Designing a small helical binder for gamma-crystallin S

Gamma-crystallin S is a structural protein of the eye lens in jawed vertebrates. The site considered here consists mostly of loops, with a hydrophobic patch alongside several arginines and glutamates.

Target sequence: MGRIIFYEDKNFQGRRYECDSDCSDFHAFLNRCNSIRVESGAWVIYERPNFMGYQYVLTRGEYPDYQRWMGLNDRLCSCKMIHFVSGSEYKIQLYDKGDFTGQVYESTEDCPSVVDRFRTREVHSCKVLDGIWIFYEHPNYRGRQYLLEKGEYRKPVDWGAVCPTVQSFKRLME

Starting binder, 76 residues: MKLTKKQAEKILMEIEDEFFEILDKIFGNEEAFKLYAEFMRAEDKFYEAKTPEEMEKVLKKMEKVLEKLRKLAAAQ

Predicted complex (target, then binder):
């Protein structure tokens, strides 16, 4: 079980809402979020209910305002706990076409520039063979981010993206 | 002159490339973060746009945000 605490106001003030597991909609309990404590676990927090909208990956620590998680506003409505597997050896395969077709690229390490390493700006499908990974739309881990756990992603919407742009990615380590 | 979807996407890429190059140099500045948030919200509107005309309007807004970032970086 994990522990994350959402606060209505900056600097851990105002009403609070606490989760120890996935929550598909906490808007009725907290209609704005301006600070967060992650006391245990790692979490994906989402702008909209049902794990939709912007994603932000938070690890243990204090986030006294939404700039600390690179948020765009104070709207957060759902969250998922991230499940690490002991002994992960981190491996991901990236495809330049959907449904695992076309050119395949493989990585076991962080990639600050997909363009520099793989001469592409786009990923249309991918397989996470081991470990937990974060895709970013811009180089150097900037822009929209998307968490990927072990599994298969046939198209960008399967990792929550509206476009195939992936220009950096990295491992999420415990 | 009327843009095609492909031309609009190329312009978007050029604006984004410059924006994030500059942002990386001054990241951590509170005003730069406000411009980043404004830029990302505009980028959303680009992907929601249904016509090249709507895309062009968004690109003009994004260029204005880029210009603000240029000025902020120059003042550093």
């Amino acid at each position: 079980m994990g522990r994350i605490i959402f606060y209505e106001d900056k600097n851990f003030q105002g009403r609070r809402y606490e989760c120890d597991s996935d929550c598909s909609d906490f808007h009725a309990f907290l209609n704005r979020c301006n600070s967060i404590r992650v006391e245990s676990g790692a979490w994906v927090i989402y702008e909209r209910p049902n794990f939709m909208g912007y994603q932000y990956v938070l690890t243990r620590g204090e986030y006294p305002d939404y700039q600390r998680w690179m948020g765009l506003n104070d709207r957060l409505c759902s969250c998922k706990m991230i499940h690490f597997v002991s002994g992960s050896e981190y491996k991901i395969q990236l495809y330049d076409k959907g449904d695992f077709t076309g050119q395949v690229y493989e990585s076991t390490e962080d990639c600050p520039s997909v363009v520099d390493r793989f001469r592409t700006r786009e990923v249309h499908s991918c397989k996470v063979l081991d470990g937990i990974w974060i895709f970013y739309e811009h180089p150097n881990y900037r822009g929209r981010q998307y968490l990927l756990e072990k599994g298969e992603y046939r198209k960008p919407v399967d990792w929550g993206a509206v476009c195939p742009t992936v220009q950096s990615f990295k491992r999420l380590m415990e | 002159m009327k843009l095609t979807k492909k031309q609009a996407e190329k312009i978007l890429m050029e604006i984004e490339d410059e924006f994030f190059e500059i942002l990386d140099k001054i990241f951590g500045n509170e005003e730069a973060f406000k411009l980043y948030a404004e830029f990302m919200r505009a980028e959303d509107k680009f992907y929601e746009a249904k016509t090249p005309e709507e895309m062009e309007k968004v690109l003009k807004k994004m260029e204005k945000v880029l210009e603000k970032l240029r000025k902020l970086a120059a003042a550093q």

The binder meets the site with two helices. On helix 1, M13 and D17 contact target R121, while E16, F20 and D24 cover the target loop bearing H138, N140 and R142. On helix 2, F33, Y36, A37 and M40 lie across target M70 and L72, and E43, D44 and Y47 reach the region of target Y54, R144 and C163.

All structures and binding outcomes below are computational estimates, and none has been measured. Each step makes substitutions in the running best, which at first is the starting binder.

1. Computationally, the binder carrying F20S, D24Q and A37M binds far less favorably than the running best. Beforehand, F20 rests against target H138 and R142, D24 hydrogen-bonds to target N140 and forms a salt bridge with R142, and A37 touches target L72. The variant cannot be placed reliably on the target. Removing both a ring and a charge from around R142 is a plausible cause, but the three effects cannot be separated.

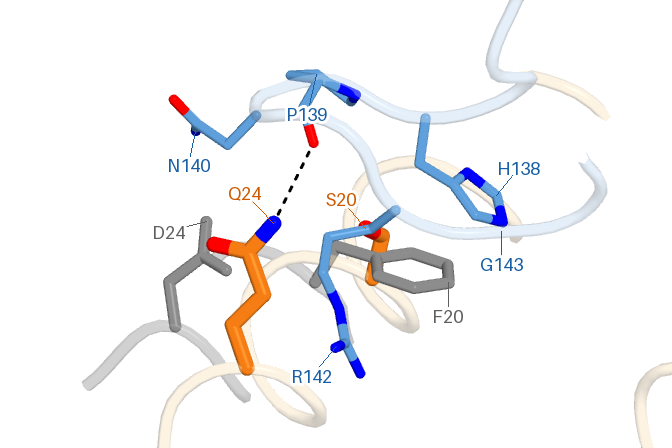
Binder substitutions D24Q and F20S near target H138, N140 and R142, with old side chains in gray, new ones in orange and target residues in blue. Throughout, dashed lines are the polar contacts of just the one model drawn; the text counts only contacts that most of the models share.

2. For the D24Q and Y36R variant, predicted binding deteriorates sharply. No dependable bound arrangement emerges, so only the old contacts offer clues. Glutamine lacks the charge that pairs D24 with target R142, and arginine puts a positive charge where the Y36 ring lies on target M70 and L72. Either substitution could be costly, and neither is kept.

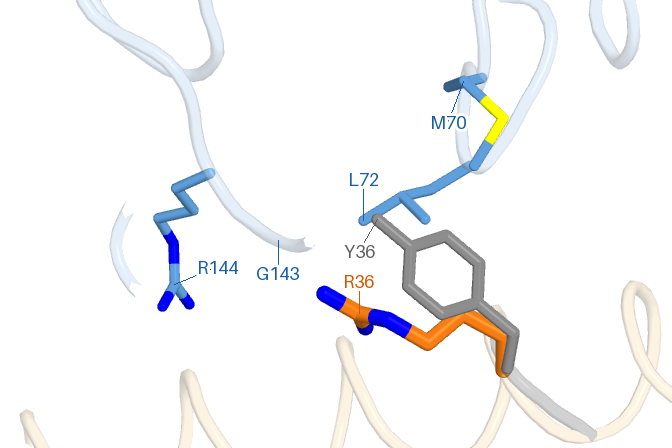
Y36R, with the variant laid onto the earlier design's pose, near target M70, L72, G143 and R144.

3. With F20Q, F33N and E43Y, the binder is predicted to rank far below the running best, and its position on the target becomes uncertain. Polar amides replace two rings, one that covers target H138 and R142 and one that covers target Q67 and M70. Tyrosine replaces an acid that bonds to target H138 and R144. Lost packing and lost polar contacts may both contribute.

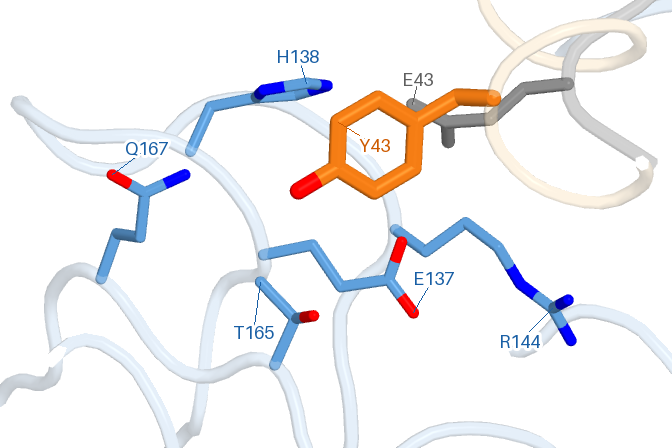
E43Y beside target E137, H138 and R144.

4. The model suggests that D24Y alone leaves affinity lower than before. Aspartate serves two target residues, N140 through a hydrogen bond and R142 through a salt bridge. The tyrosine variant yields no trustworthy complex, but a bulky, neutral ring cannot supply that salt bridge, which probably accounts for part of the loss.

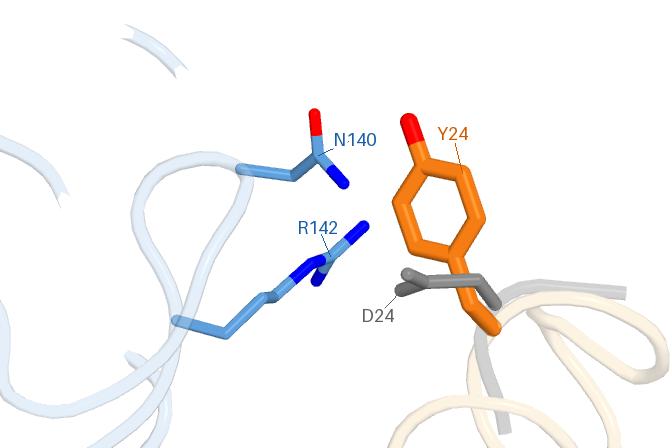
D24Y beside target N140 and R142.

5. For E9K with M13E, computed binding improves, and this variant becomes the running best. M13 only leans on target R121, whereas E13 keeps that contact and adds a salt bridge. E9 has no steady partner, while K9 grazes target E122 and T165. Both new charges complement their surroundings, so either may help. Elsewhere, binder Y36 gains a hydrogen bond to the backbone of target G143, while binder R41 loses its bond to the target L72 backbone and binder E43 its salt bridge with target R144.

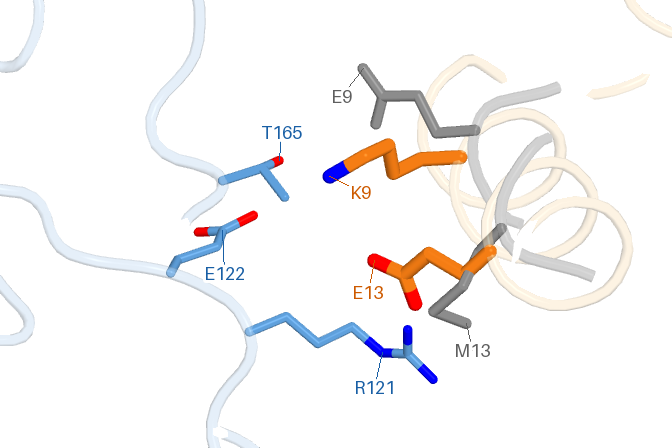
M13E and E9K near target R121, E122 and T165.

6. With E13K and D24E in place, the binder is expected to underperform the running best. K13 still lies against target R121, but like charges now meet where there was a salt bridge. E24 keeps the bridge to target R142, yet touches target N140 without hydrogen-bonding to it. Repulsion and the longer acid may each contribute, although binder R41 regains its bond to the target backbone.

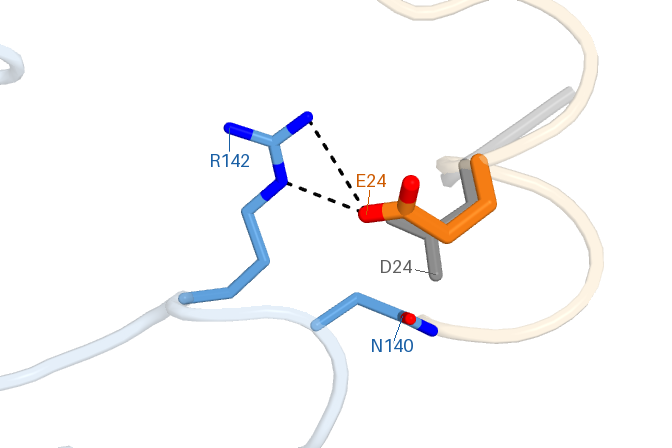
D24E beside target N140 and R142.

7. Computationally, the binder carrying E13L, F33L and D44E binds much less favorably than the running best. L13 loses steady contact with target R121. E44 still touches target Y54, but gives up the hydrogen bond to it and the salt bridge with target R144, and approaches the like charge of target E47. L33 retains contact with target Q67 and M70, and binder R41 recovers its backbone bond. The lost polar contacts are the likelier explanation, though F33L is not cleared.

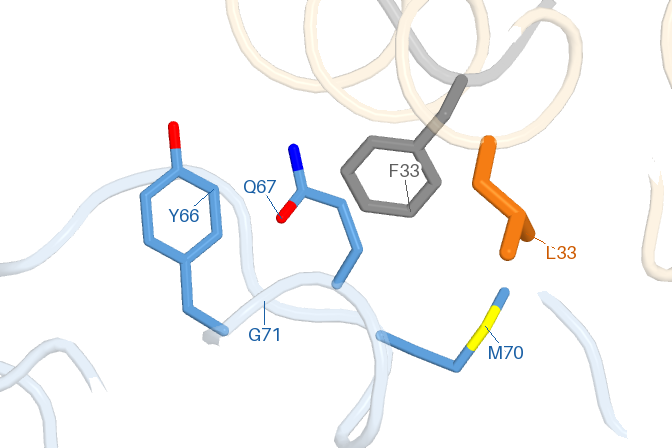
F33L near target Y66, Q67, M70 and G71.

8. For the F20L, D24Y and Y47F variant, modelled binding deteriorates. L20 reaches target H138 but no longer R142, and Y24 merely rests on R142, with neither of the aspartate's polar bonds. F47 touches target C163 as the tyrosine does. Packing also shifts elsewhere, with gains at binder F33 and M40 and losses at E16 and D44. The result agrees with step 4 and suggests that the grip around target R142 matters.

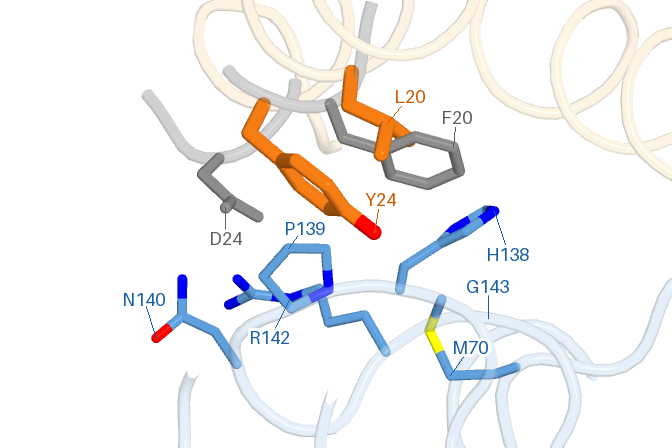
D24Y and F20L near target H138, N140 and R142.

9. With Y36V, the binder is predicted to rank far below the running best. Tyrosine spans target M70 and L72 and hydrogen-bonds to the backbone of target G143. Valine is hydrophobic too, but it is short, has no hydroxyl and is less suited to a helix. The variant finds no reliable placement, which suggests that hydrophobic character alone is insufficient here.

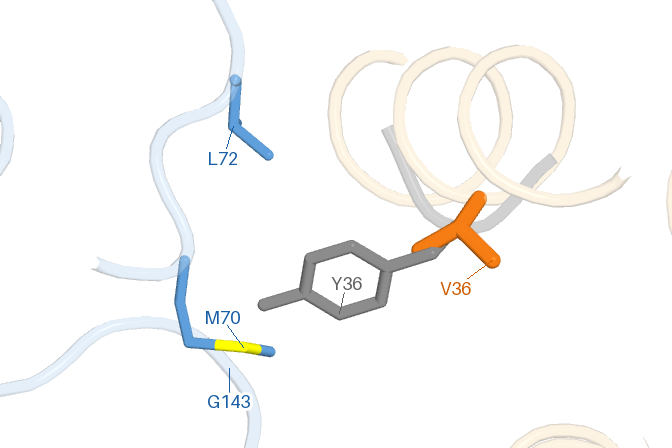
Y36V, with the variant laid onto the earlier design's pose, near target M70, L72 and G143.

10. The model suggests that R41K leaves affinity about where it was. In the running best, arginine only brushes target L72, and lysine does the same. Exchanging one long, positive side chain for another seems to matter little at so marginal a contact. The running best keeps R41.

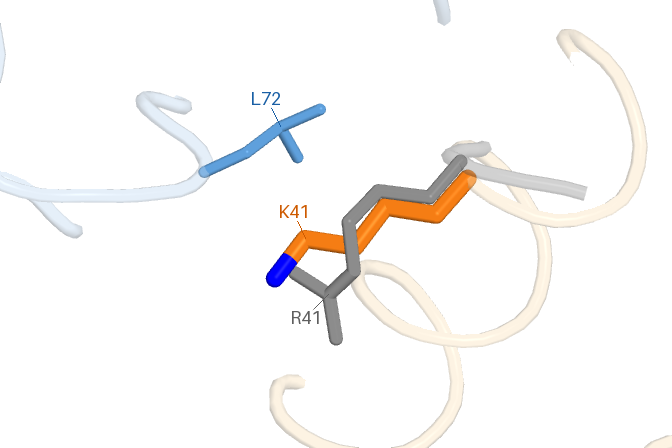
R41K beside target L72.

11. For Y47K, computed binding improves, and the substitution joins the running best. Tyrosine offers only contact with target C163. Lysine preserves that contact and adds a salt bridge with target E137, an acid that also lies close to binder E43. The new charge sits near target R144 as well, but the attraction apparently outweighs that repulsion.

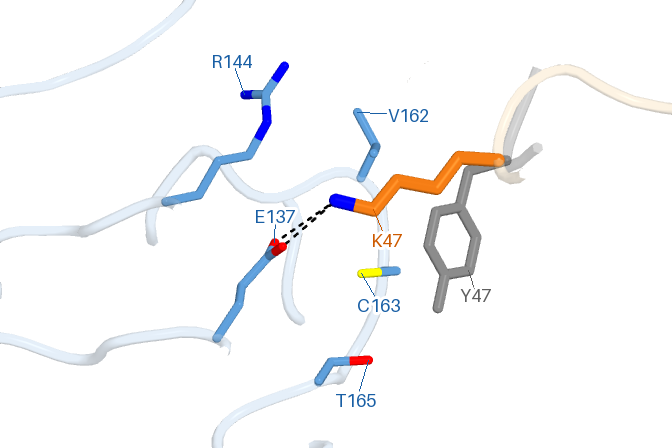
Y47K among target E137, R144 and C163.

12. With Y36F in place, the binder is expected to underperform the running best by a wide margin. The ring still lies on target M70 and L72, but removing the hydroxyl removes the hydrogen bond to the backbone of target G143. Together with step 9, this points to the hydroxyl as an important part of Y36, perhaps because it fixes the ring against the target loop.

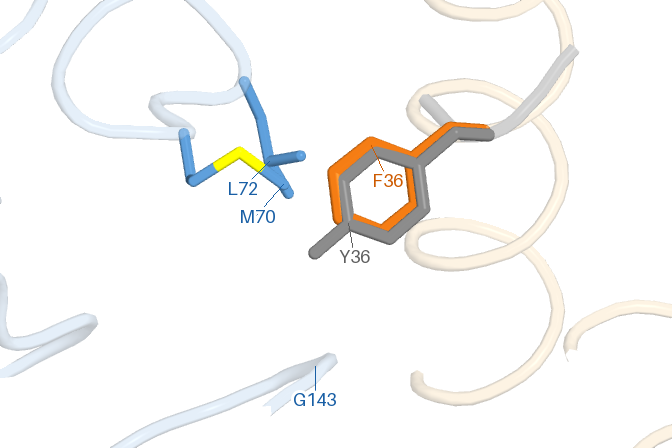
Y36F near target M70, L72 and G143.

13. Computationally, the binder carrying D44E binds less favorably than the running best. Here glutamate keeps the salt bridge with target R144 and still touches target Y54, but it loses the hydrogen bond to Y54 and comes close to target E137. As in step 7, the extra methylene seems to carry the carboxylate away from its hydrogen-bond partner and toward another acid.

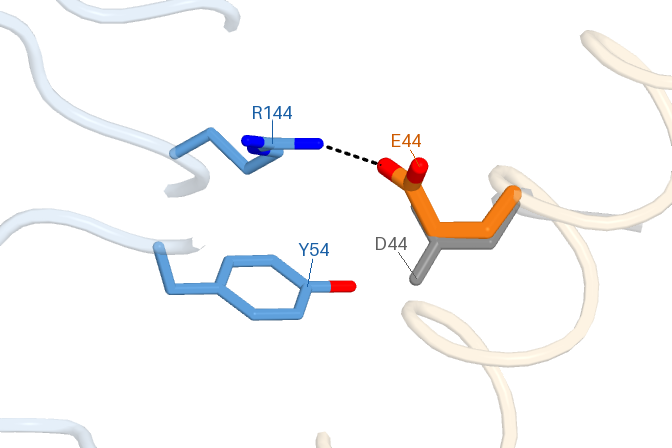
D44E beside target Y54 and R144.

14. For the E16Q, K25E and K47D variant, predicted binding deteriorates. Q16 touches target H138 just as E16 does, and position 25 has no steady target contact in either form. D47 lies against target V162 and C163 but cannot pair with target E137. That missing salt bridge is the most visible explanation and fits step 11, although the other substitutions may contribute.

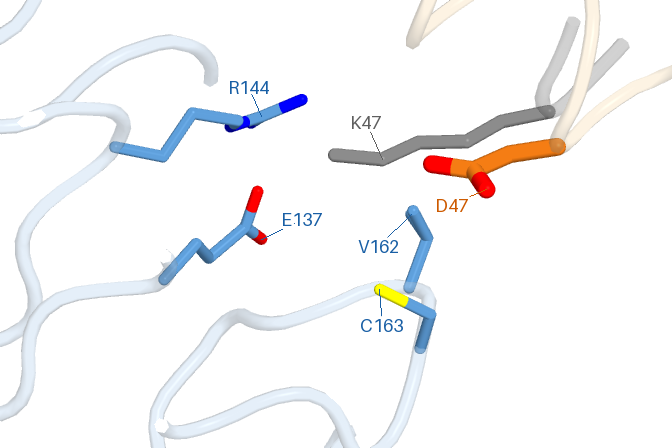
K47D among target E137, R144, V162 and C163.

15. With A37V, K47H and V58I, the binder is predicted to rank alongside the running best, which therefore stays unchanged. V37 settles against target L72, which alanine now only skims. H47 loses the salt bridge with target E137 and most of the contact with target C163. Position 58, on helix 3, makes no steady contact with the target. A gain at 37 may offset a loss at 47, but this step does not establish either.

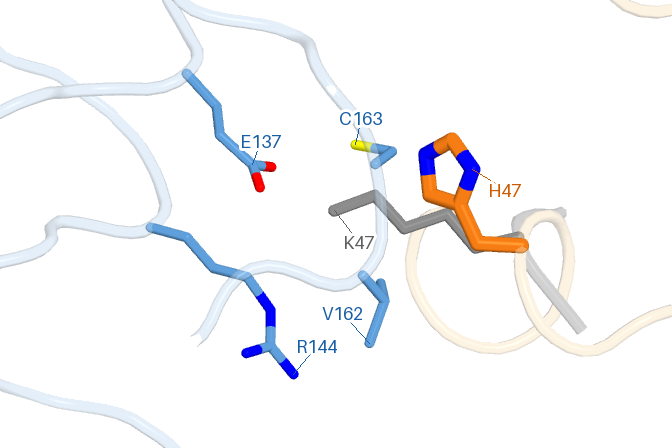
K47H among target E137, R144, V162 and C163.

16. The model suggests that F20I, A37S and D44N together leave affinity far lower than before, with no convincing bound structure. Isoleucine removes the flat ring from target H138 and R142, serine brings a polar group toward target L72, and asparagine removes the charge that pairs with target R144. Each is a plausible liability, and their shares are unknown.

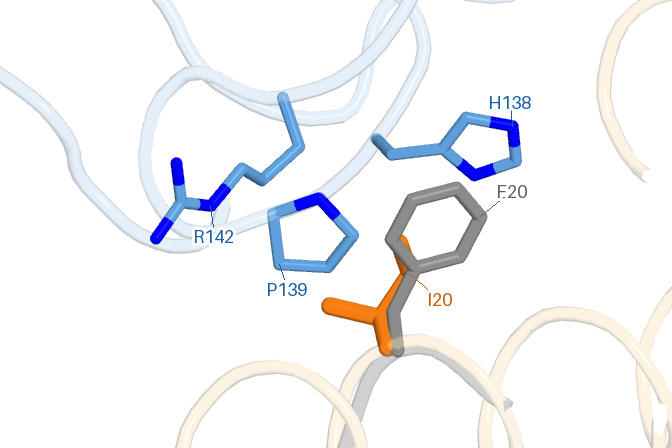
F20I, with the variant laid onto the earlier design's pose, near target H138, P139 and R142.

17. For E30K, A37V and F46Y together, computed binding improves, and all three are carried forward. Valine again turns a glancing contact with target L72 into hydrophobic packing. Position 30 only grazes target Q67 before and after, and position 46 has no steady target contact, so the contacts do not explain any effect of those two. A37V is the natural candidate, but it is never tested alone.

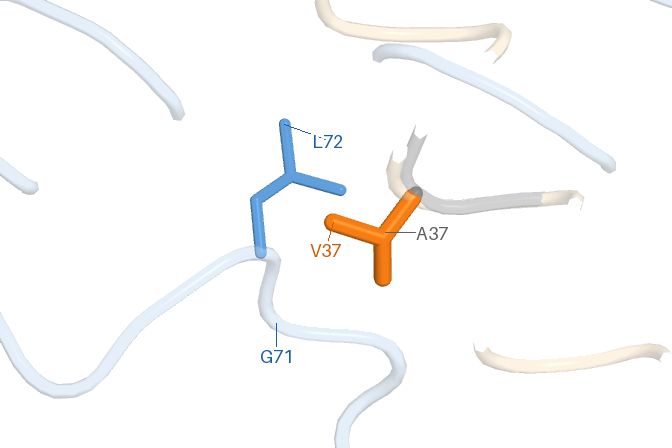
A37V beside target G71 and L72.

The design from step 17 is the overall best, and it is predicted to bind far better than the starting binder. It carries E9K, M13E, E30K, A37V, F46Y and Y47K.

Final sequence: MKLTKKQAKKILEEIEDEFFEILDKIFGNKEAFKLYVEFMRAEDKYKEAKTPEEMEKVLKKMEKVLEKLRKLAAAQ

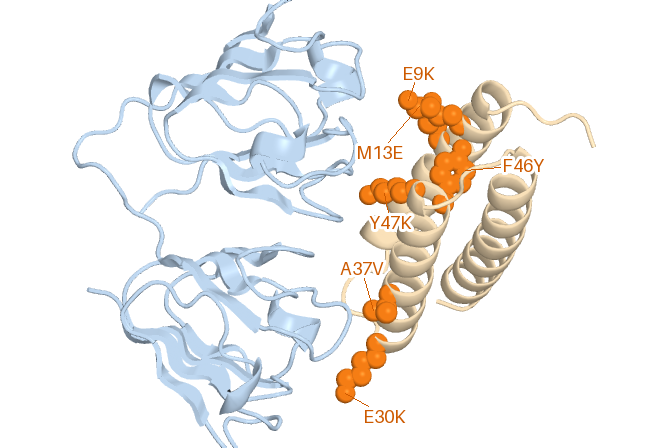
The whole final complex, with the target in pale blue, the binder in pale orange and the side chains that differ from the start as orange spheres.

Against this target, the predictions favor a hydrophobic center bordered by matched charges. Binder F27, F33, Y36, V37 and M40 cover target M70 and L72, while F20 lays an aromatic ring against target H138 and R142. Position 36 shows the clearest preference, with tyrosine far ahead of both valine and phenylalanine. Its hydrogen bond to target G143 is a likely reason, though an uncertain one, since that bond does not appear in the final model. Position 37 appears to suit a small hydrophobic side chain, and position 41 accepts either arginine or lysine.

Around that center, the predictions favor acids facing the target's arginines: binder E13 and D17 for R121, D24 for R142, and D44 for R144. At 24 and 44 the short aspartate is preferred, probably because it also hydrogen-bonds to target N140 and Y54, respectively. Lysine at 47 pairs with target E137, and in the final model lysine at 9 pairs with target E122. The changes to avoid on the evidence of single substitutions are removing the hydroxyl or ring of Y36, lengthening D44 and exchanging D24 for a bulky neutral residue. The combined substitutions also argue, less directly, against replacing F20 and against removing or reversing the charges at binder positions 13 and 47.